Interviewer: A tyrosine on a target loop meets both the backbone and a side chain of the binder's first helix. The target is an archaeal HTH arsR-type domain-containing protein, and the binder is a 66-residue helical miniprotein.

Target: MNGQVEDVNTKRAYMYDVEAVKVFSLMYNLFGPSIEMKVIRALCVKGSCSLRGLAKSVDIHHTNLAKYIARMSELGIIEWEQVGRTKVIRISSEYAFLKRLFTR

Starting binder: MKKMSIKEEKARAKKFAKLATKLLETPVETGEFEKIVEEAEEVVKGNPDLEYLFQMLLERIAEENQ

Co-folded model of the target and the binder:
Amino acid sequence: MNGQVEDVNTKRAYMYDVEAVKVFSLMYNLFGPSIEMKVIRALCVKGSCSLRGLAKSVDIHHTNLAKYIARMSELGIIEWEQVGRTKVIRISSEYAFLKRLFTR
Amino acid sequence: MKKMSIKEEKARAKKFAKLATKLLETPVETGEFEKIVEEAEEVVKGNPDLEYLFQMLLERIAEENQ
């Protein structure tokens, strides 16, 4: 009792979004992702990371990276957690959907 | 070159995260899915990183519905 009546609407949403995604992704990759996107990708893949470990992963000096981390933390996308004696960075639980985007 | 305040950007990102989560929970072939897509489009407009994440989300949903 479904699918066939809604097929046109489903196809339209599919087609529109897929083509837009392909064009946007190409343009974004040509100009390079922002540092923020590199940080998000790295945290999604690794789960959590120290500031220096993250700096190595995104190939940026840790003092420069610290500025991005402070802003992203203020935005609520990431958080610092104390794990034993080490402060680690992770994606905030409110943004857990990001892990699905950057991992299969 | 309009800049939003940090408070405004935090609110925008949080709203996008809620809509993104709903999209992952909503069947593609429903009017509710399309309504959430339209709302998310307005939320991400003007922020390249959010626009990129939104397009990645739509691509992933499309792939999962193949």

What surrounds that tyrosine?

Designer: It is the target's Y95, next to a hydrophobic patch of F97, L98, L101 and F102. The binder's first and third helices make most of the contacts. All structures and binding effects here are computed, not measured, and may be mistaken.

Interviewer: The first trial makes two replacements in the binder's third helix, D49S and L53H. What do those positions touch?

Designer: D49 hydrogen-bonds to the target's S34 and lies against M37, near the like-charged E36. L53 nestles among the target's M37, L98 and F102. The variant ranks far worse, with no reliable bound arrangement. A polar histidine may suit that greasy pocket poorly, though the lost aspartate could also matter.

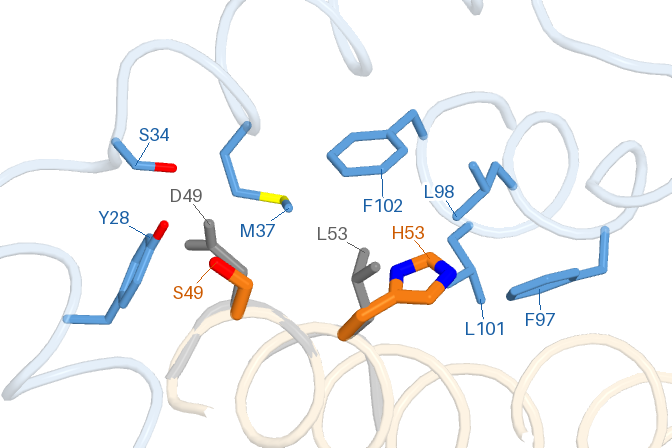
D49S and L53H overlaid on the earlier pose near the target's S34, M37, L98 and F102, with old side chains gray, new ones orange and target residues blue. In every panel, a dashed line is a polar contact in that particular model; the text counts only contacts that most of the models share.

Interviewer: What about L57R with N65D?

Designer: L57 rests on the target's L101, while N65 has no consistent contact. The pair is predicted to impair binding severely, and the model finds no convincing placement. A long, charged arginine beside the hydrophobic patch is a plausible cause, but it isn't tested alone.

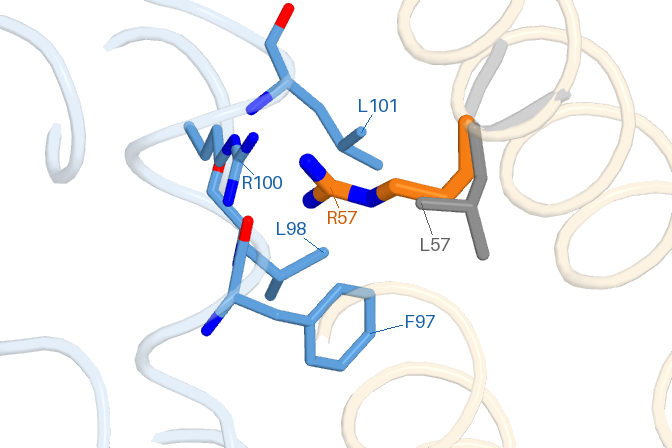
L57R superimposed on the earlier pose, with the target's F97, L98, R100 and L101.

Interviewer: And E29L with L53F?

Designer: E29, in a binder loop, only grazes the target's E6, and L53 occupies the pocket I described. This variant is far inferior by the score, and its position is uncertain. Phenylalanine is hydrophobic but may be too bulky there. The loop replacement could contribute too.

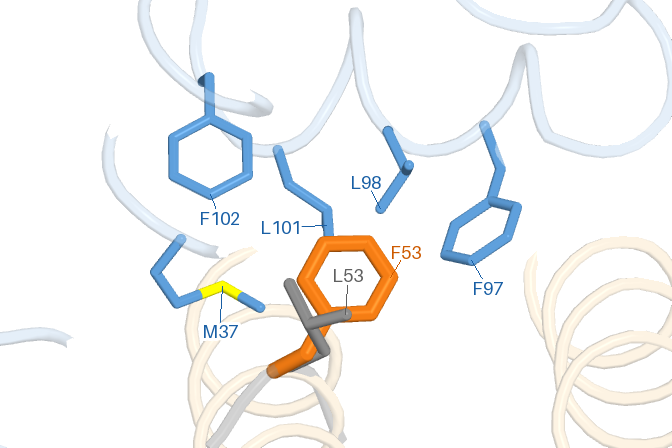
L53F placed on the earlier pose among the target's M37, L98 and F102.

Interviewer: How do A13S and E59L fare?

Designer: The binder's A13, in the first helix, touches the target's Y95 and hydrogen-bonds to it through the backbone. E59, in the third, lies against the target's V21. The modelled interaction gets much stronger, and this becomes the working design.

S13 keeps the backbone bond and adds a side-chain hydrogen bond to Y95, while L59 covers the target's V18 and V21. A hydroxyl suits the tyrosine and leucine suits the valines, so either could help. The binder also shifts: its L24 reaches the target's F97, while its M56 leaves L101 and F102.

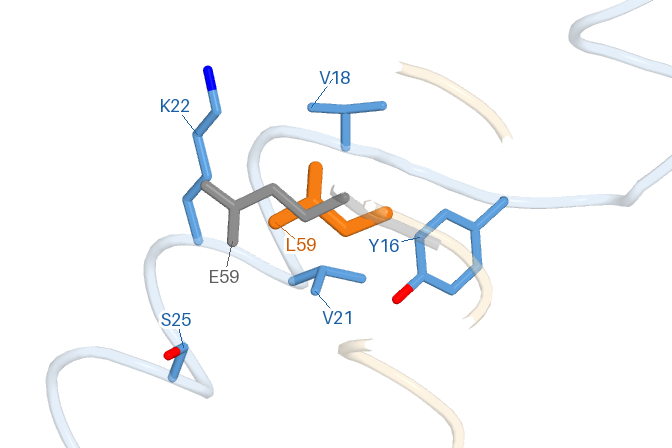
E59L beside the target's V18, V21 and K22.

Interviewer: What does L57A do on that background?

Designer: L57 still leans on the target's L101. Shortening it is predicted to be beneficial, so it is carried forward. Alanine keeps that contact, and the binder's M56 regains the target's F102. A smaller side chain may let the helix settle closer, which would also fit the earlier result with arginine.

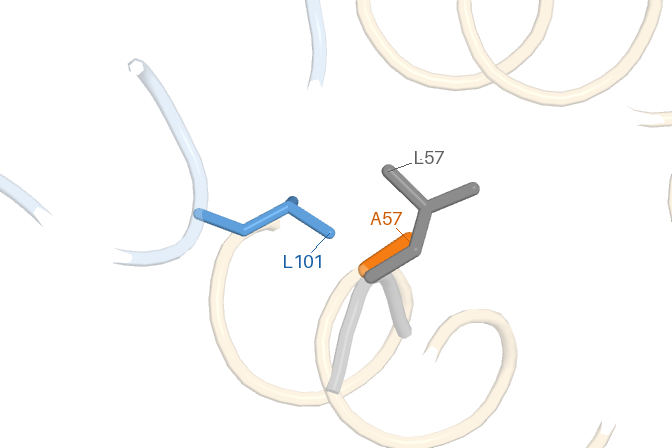
L57A next to the target's L101.

Interviewer: Take A17R with E63Q.

Designer: The binder's A17 sits against the target's Y95 and F97, and its E63 forms a salt bridge with the target's R104. Together the replacements rank far worse, leaving no trustworthy pose. Arginine may not fit against those rings, and glutamine gives up the charge pairing. I can't separate the two.

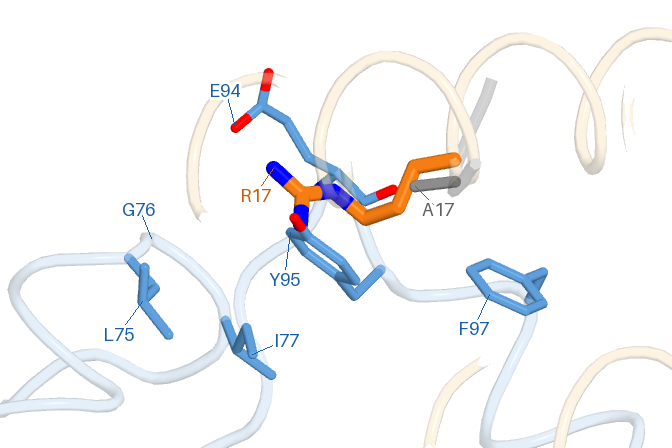
A17R overlaid on the earlier pose near the target's Y95 and F97.

Interviewer: What happens with E38K and Y52S?

Designer: E38, in the second helix, has no lasting target contact. Y52, in the third, spreads across the target's F24, S25, Y28, M37, R41 and F102, and hydrogen-bonds to R41. The modelled interaction gets much weaker. K38 also finds no partner, S52 merely brushes M37, and the binder's D49 loses a hydrogen bond it had formed with the target's Y28. Removing the broad aromatic ring is the likelier cause.

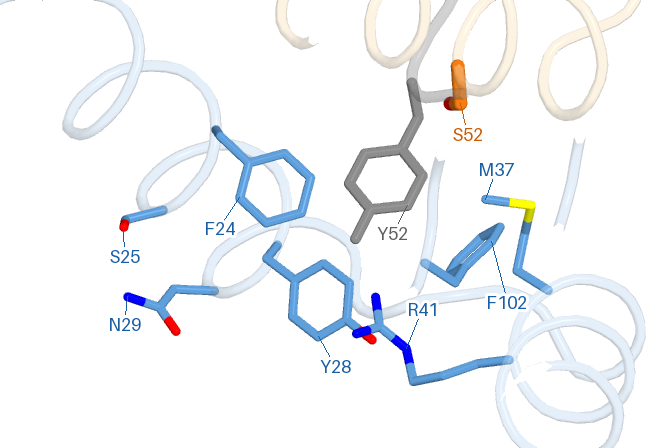
Y52S with the target's F24, Y28, M37, R41 and F102.

Interviewer: And E34Q alone?

Designer: In the working design, E34 of the second helix just skims the target's Y14. The replacement is predicted to be neutral and isn't kept. Glutamine makes only glancing contact with the target's T10, K11 and Y14, so the charge seems to matter little here.

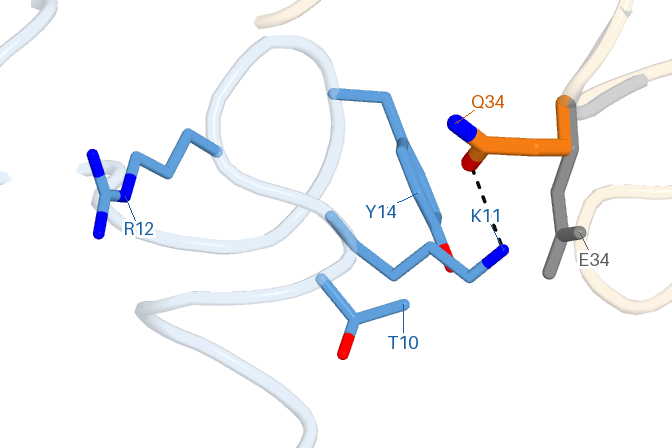
E34Q near the target's T10, K11 and Y14.

Interviewer: What about V37N, a turn further along?

Designer: V37 has no regular partner on the target. The variant ranks about the same, and valine stays. Asparagine comes just within reach of the target's Y14, probably too lightly to count.

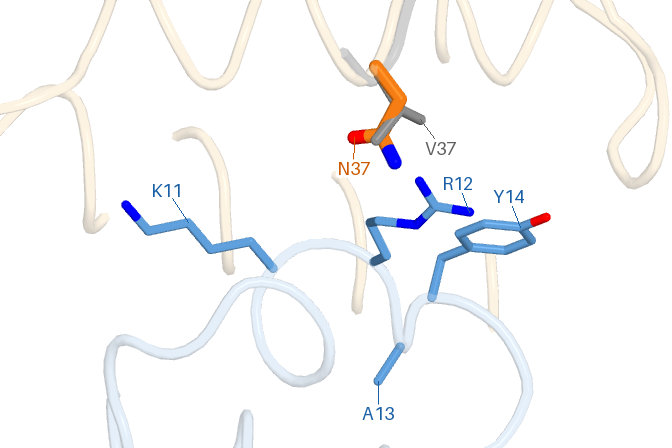
V37N beside the target's R12, A13 and Y14.

Interviewer: K14G removes a side chain from the first helix. What does that lysine do?

Designer: It lies along the target's E94 and forms a salt bridge with it, while its backbone hydrogen-bonds to Y95. The score is essentially unchanged, so the working design keeps lysine. Glycine loses the bridge but retains the backbone bond. That suggests the bridge adds little, as is common for charge pairs exposed to water.

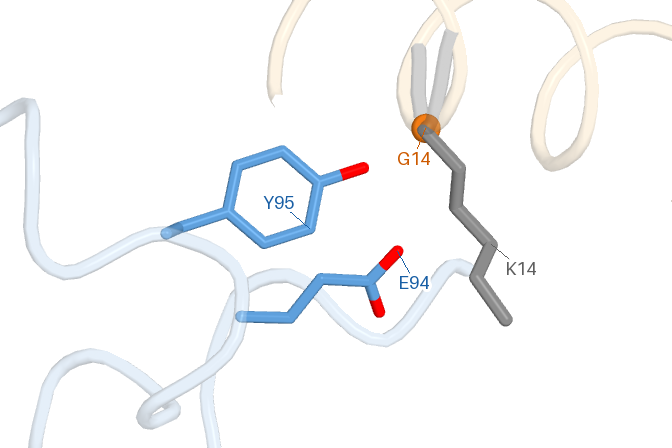
K14G with the target's E94 and Y95.

Interviewer: How about L53A with M56F?

Designer: L53 fills the space between the target's M37, L98 and F102, and M56 touches F102. The combination is predicted to be strongly deleterious, and no dependable complex emerges. Alanine could leave a cavity, phenylalanine could crowd the neighbouring surface, or both.

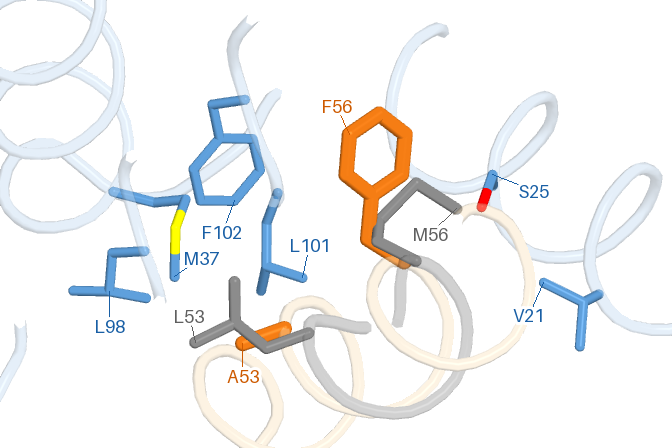
M56F and L53A superimposed on the earlier pose by the target's M37, L98, L101 and F102.

Interviewer: What do I6M and K10I do near the start of the first helix?

Designer: I6 rests on the target's E74 and L75, and the binder's K10 on L75. The result is far inferior by the score. Both new side chains touch E74 and L75, so the local contacts don't explain it. Further away, the binder's M56 loses the target's F102, which may reflect a change in seating.

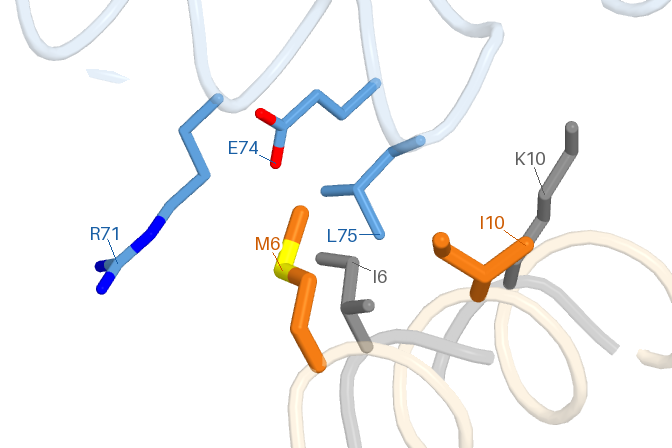
I6M and K10I against the target's R71, E74 and L75.

Interviewer: And E9R with R60G?

Designer: E9, in the first helix, forms a salt bridge with the target's R71. R60, in the third, hydrogen-bonds to the backbone of the target's T103, despite the nearby positive R100 and R104. Binding is predicted to suffer greatly, and the pose becomes unreliable. R9 would face a like charge, while glycine removes the hydrogen-bonding side chain and may loosen the helix. Either could be responsible.

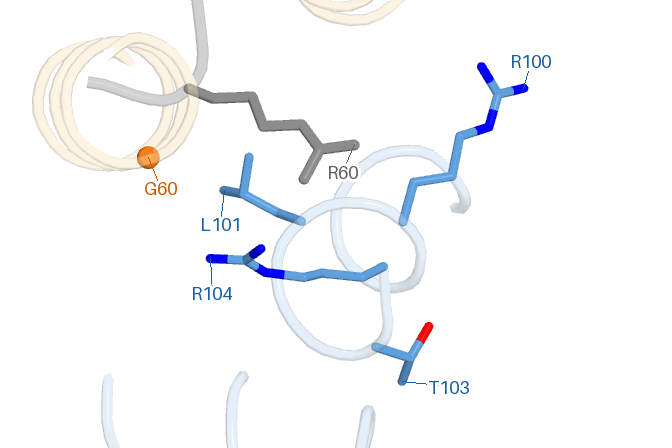
R60G with the target's R100, T103 and R104.

Interviewer: What comes of D49W with Q55R?

Designer: D49 hydrogen-bonds to the target's Y28 and S34 and touches M37. Q55 lies over the target's V21 and F24. This pair ranks far worse. Tryptophan contacts the target's F31, E36, M37 and I40 but makes neither hydrogen bond, and R55 keeps only F24. The binder shifts, and its Y52 loses the target's S25 and R41. The new bulk may gain contacts at the expense of more useful ones.

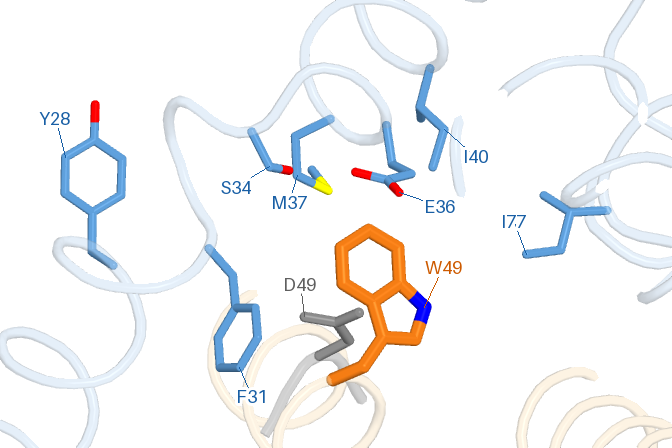
D49W among the target's Y28, F31, S34, M37 and I40.

Interviewer: What about F33Y with Q55F?

Designer: F33, in the second helix, touches the target's Y14, and Q55 again starts on V21 and F24. These replacements are predicted to improve binding, and both join the working design.

Y33 keeps Y14, touches the target's A13 and hydrogen-bonds to its backbone. F55 spans the target's Y16, V21 and F24, a surface that should suit a nonpolar ring. The binder's V28 and E29 also reach the target's A13, and its E34 reaches M15, although its Y52 loses F24. Neither replacement can take the credit alone.

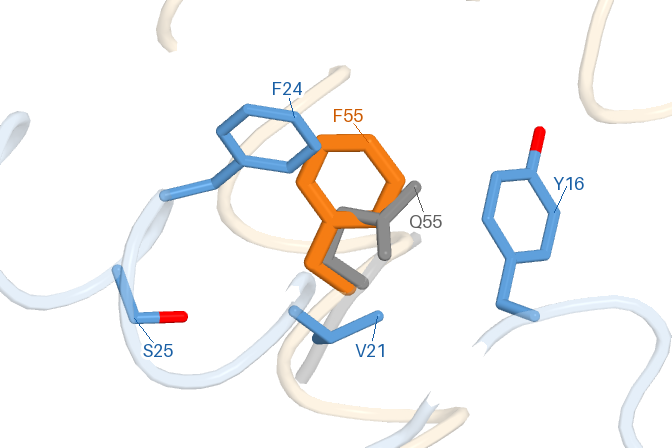
Q55F with the target's Y16, V21 and F24.

Interviewer: How does I6Q with L53A compare?

Designer: I6 contacts the target's E74 and L75, and L53 remains in its pocket by M37, L98 and F102. The variant is far inferior by the score, with no credible placement. L53A has now fared badly with two different partners, which points toward an underfilled pocket, though a polar residue at position 6 could also hurt.

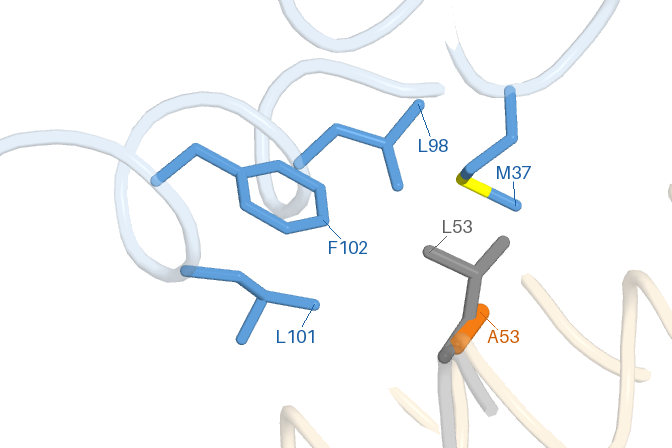
L53A overlaid on the earlier pose amid the target's M37, L98, L101 and F102.

Interviewer: And A17I with I61W?

Designer: A17 is tucked against the target's Y95 and F97, and I61, in the third helix, touches the target's Y14. The predicted effect is strongly deleterious, and the model can't settle on a complex. Both side chains grow. Taken with the arginine variant, this hints that position 17 has little room, but tryptophan may clash as well.

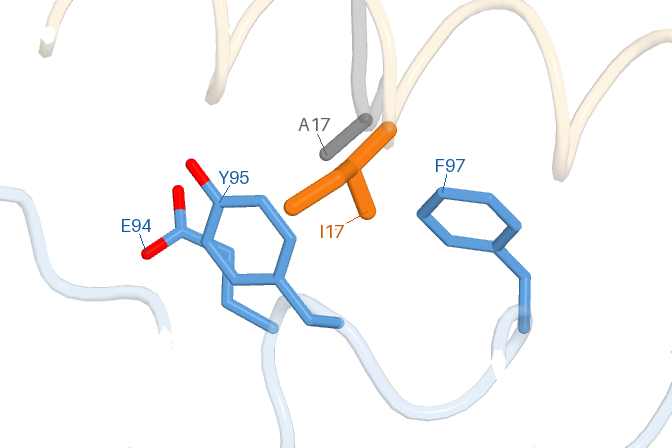
A17I placed on the earlier pose beside the target's E94, Y95 and F97.

Interviewer: What about F16V with D49R?

Designer: The binder's F16 lies against the target's F97, and D49 still bonds to the target's Y28 and S34. The variant ranks far worse and lacks a well-defined pose. Arginine might seem a good match for the target's nearby E36, but it probably can't reproduce aspartate's short hydrogen-bonding geometry. Valine also gives up the aromatic contact, so the cause is unresolved.

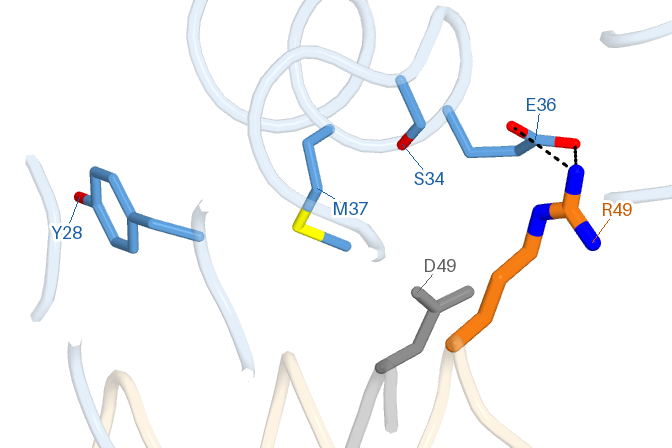
D49R with the target's Y28, S34, E36 and M37.

Interviewer: Which design is best overall?

Designer: The one carrying A13S, E59L, L57A, F33Y and Q55F. It ranks far better than the start, and its interface is predicted with confidence.

Final binder: MKKMSIKEEKARSKKFAKLATKLLETPVETGEYEKIVEEAEEVVKGNPDLEYLFFMALLRIAEENQ

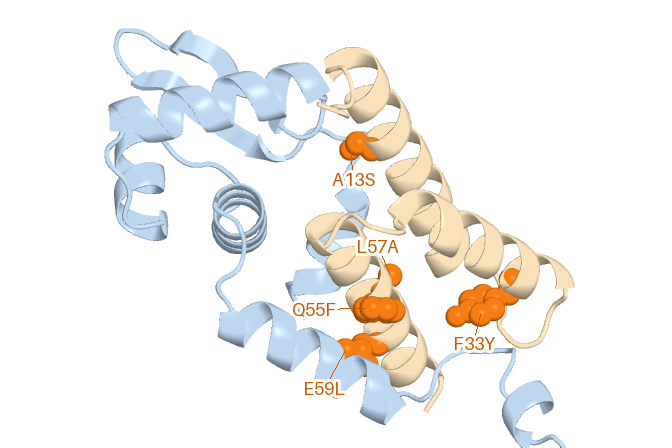
The whole final complex, with the target pale blue, the binder pale orange and side chains that differ from the start as orange spheres.

Interviewer: So what does this target want from a binder?

Designer: The predictions favor a closely fitted third helix: leucine at 53 for the target's M37, L98 and F102, tyrosine at 52 reaching R41, and aspartate at 49 for Y28 and S34. They favor alanine at 57 beside the target's L101, and nonpolar side chains, phenylalanine at 55 and leucine at 59, around its V21.

On the first helix, the favored design has serine at 13 bonding to the target's Y95, with phenylalanine at 16 and a small alanine at 17 against F97. On the second, tyrosine at 33 bonds to the target's loop backbone. Acidic residues at 9 and 63 meet the target's R71 and R104, while binder positions 14, 34 and 37 each tolerate the replacement tried.

Most of this rests on paired replacements, so individual preferences are inferences. With that caution, the predictions argue against resizing L53 or making it polar, stripping the ring from Y52, replacing D49, changing I6 and K10 together, or putting large side chains at 17 and 57.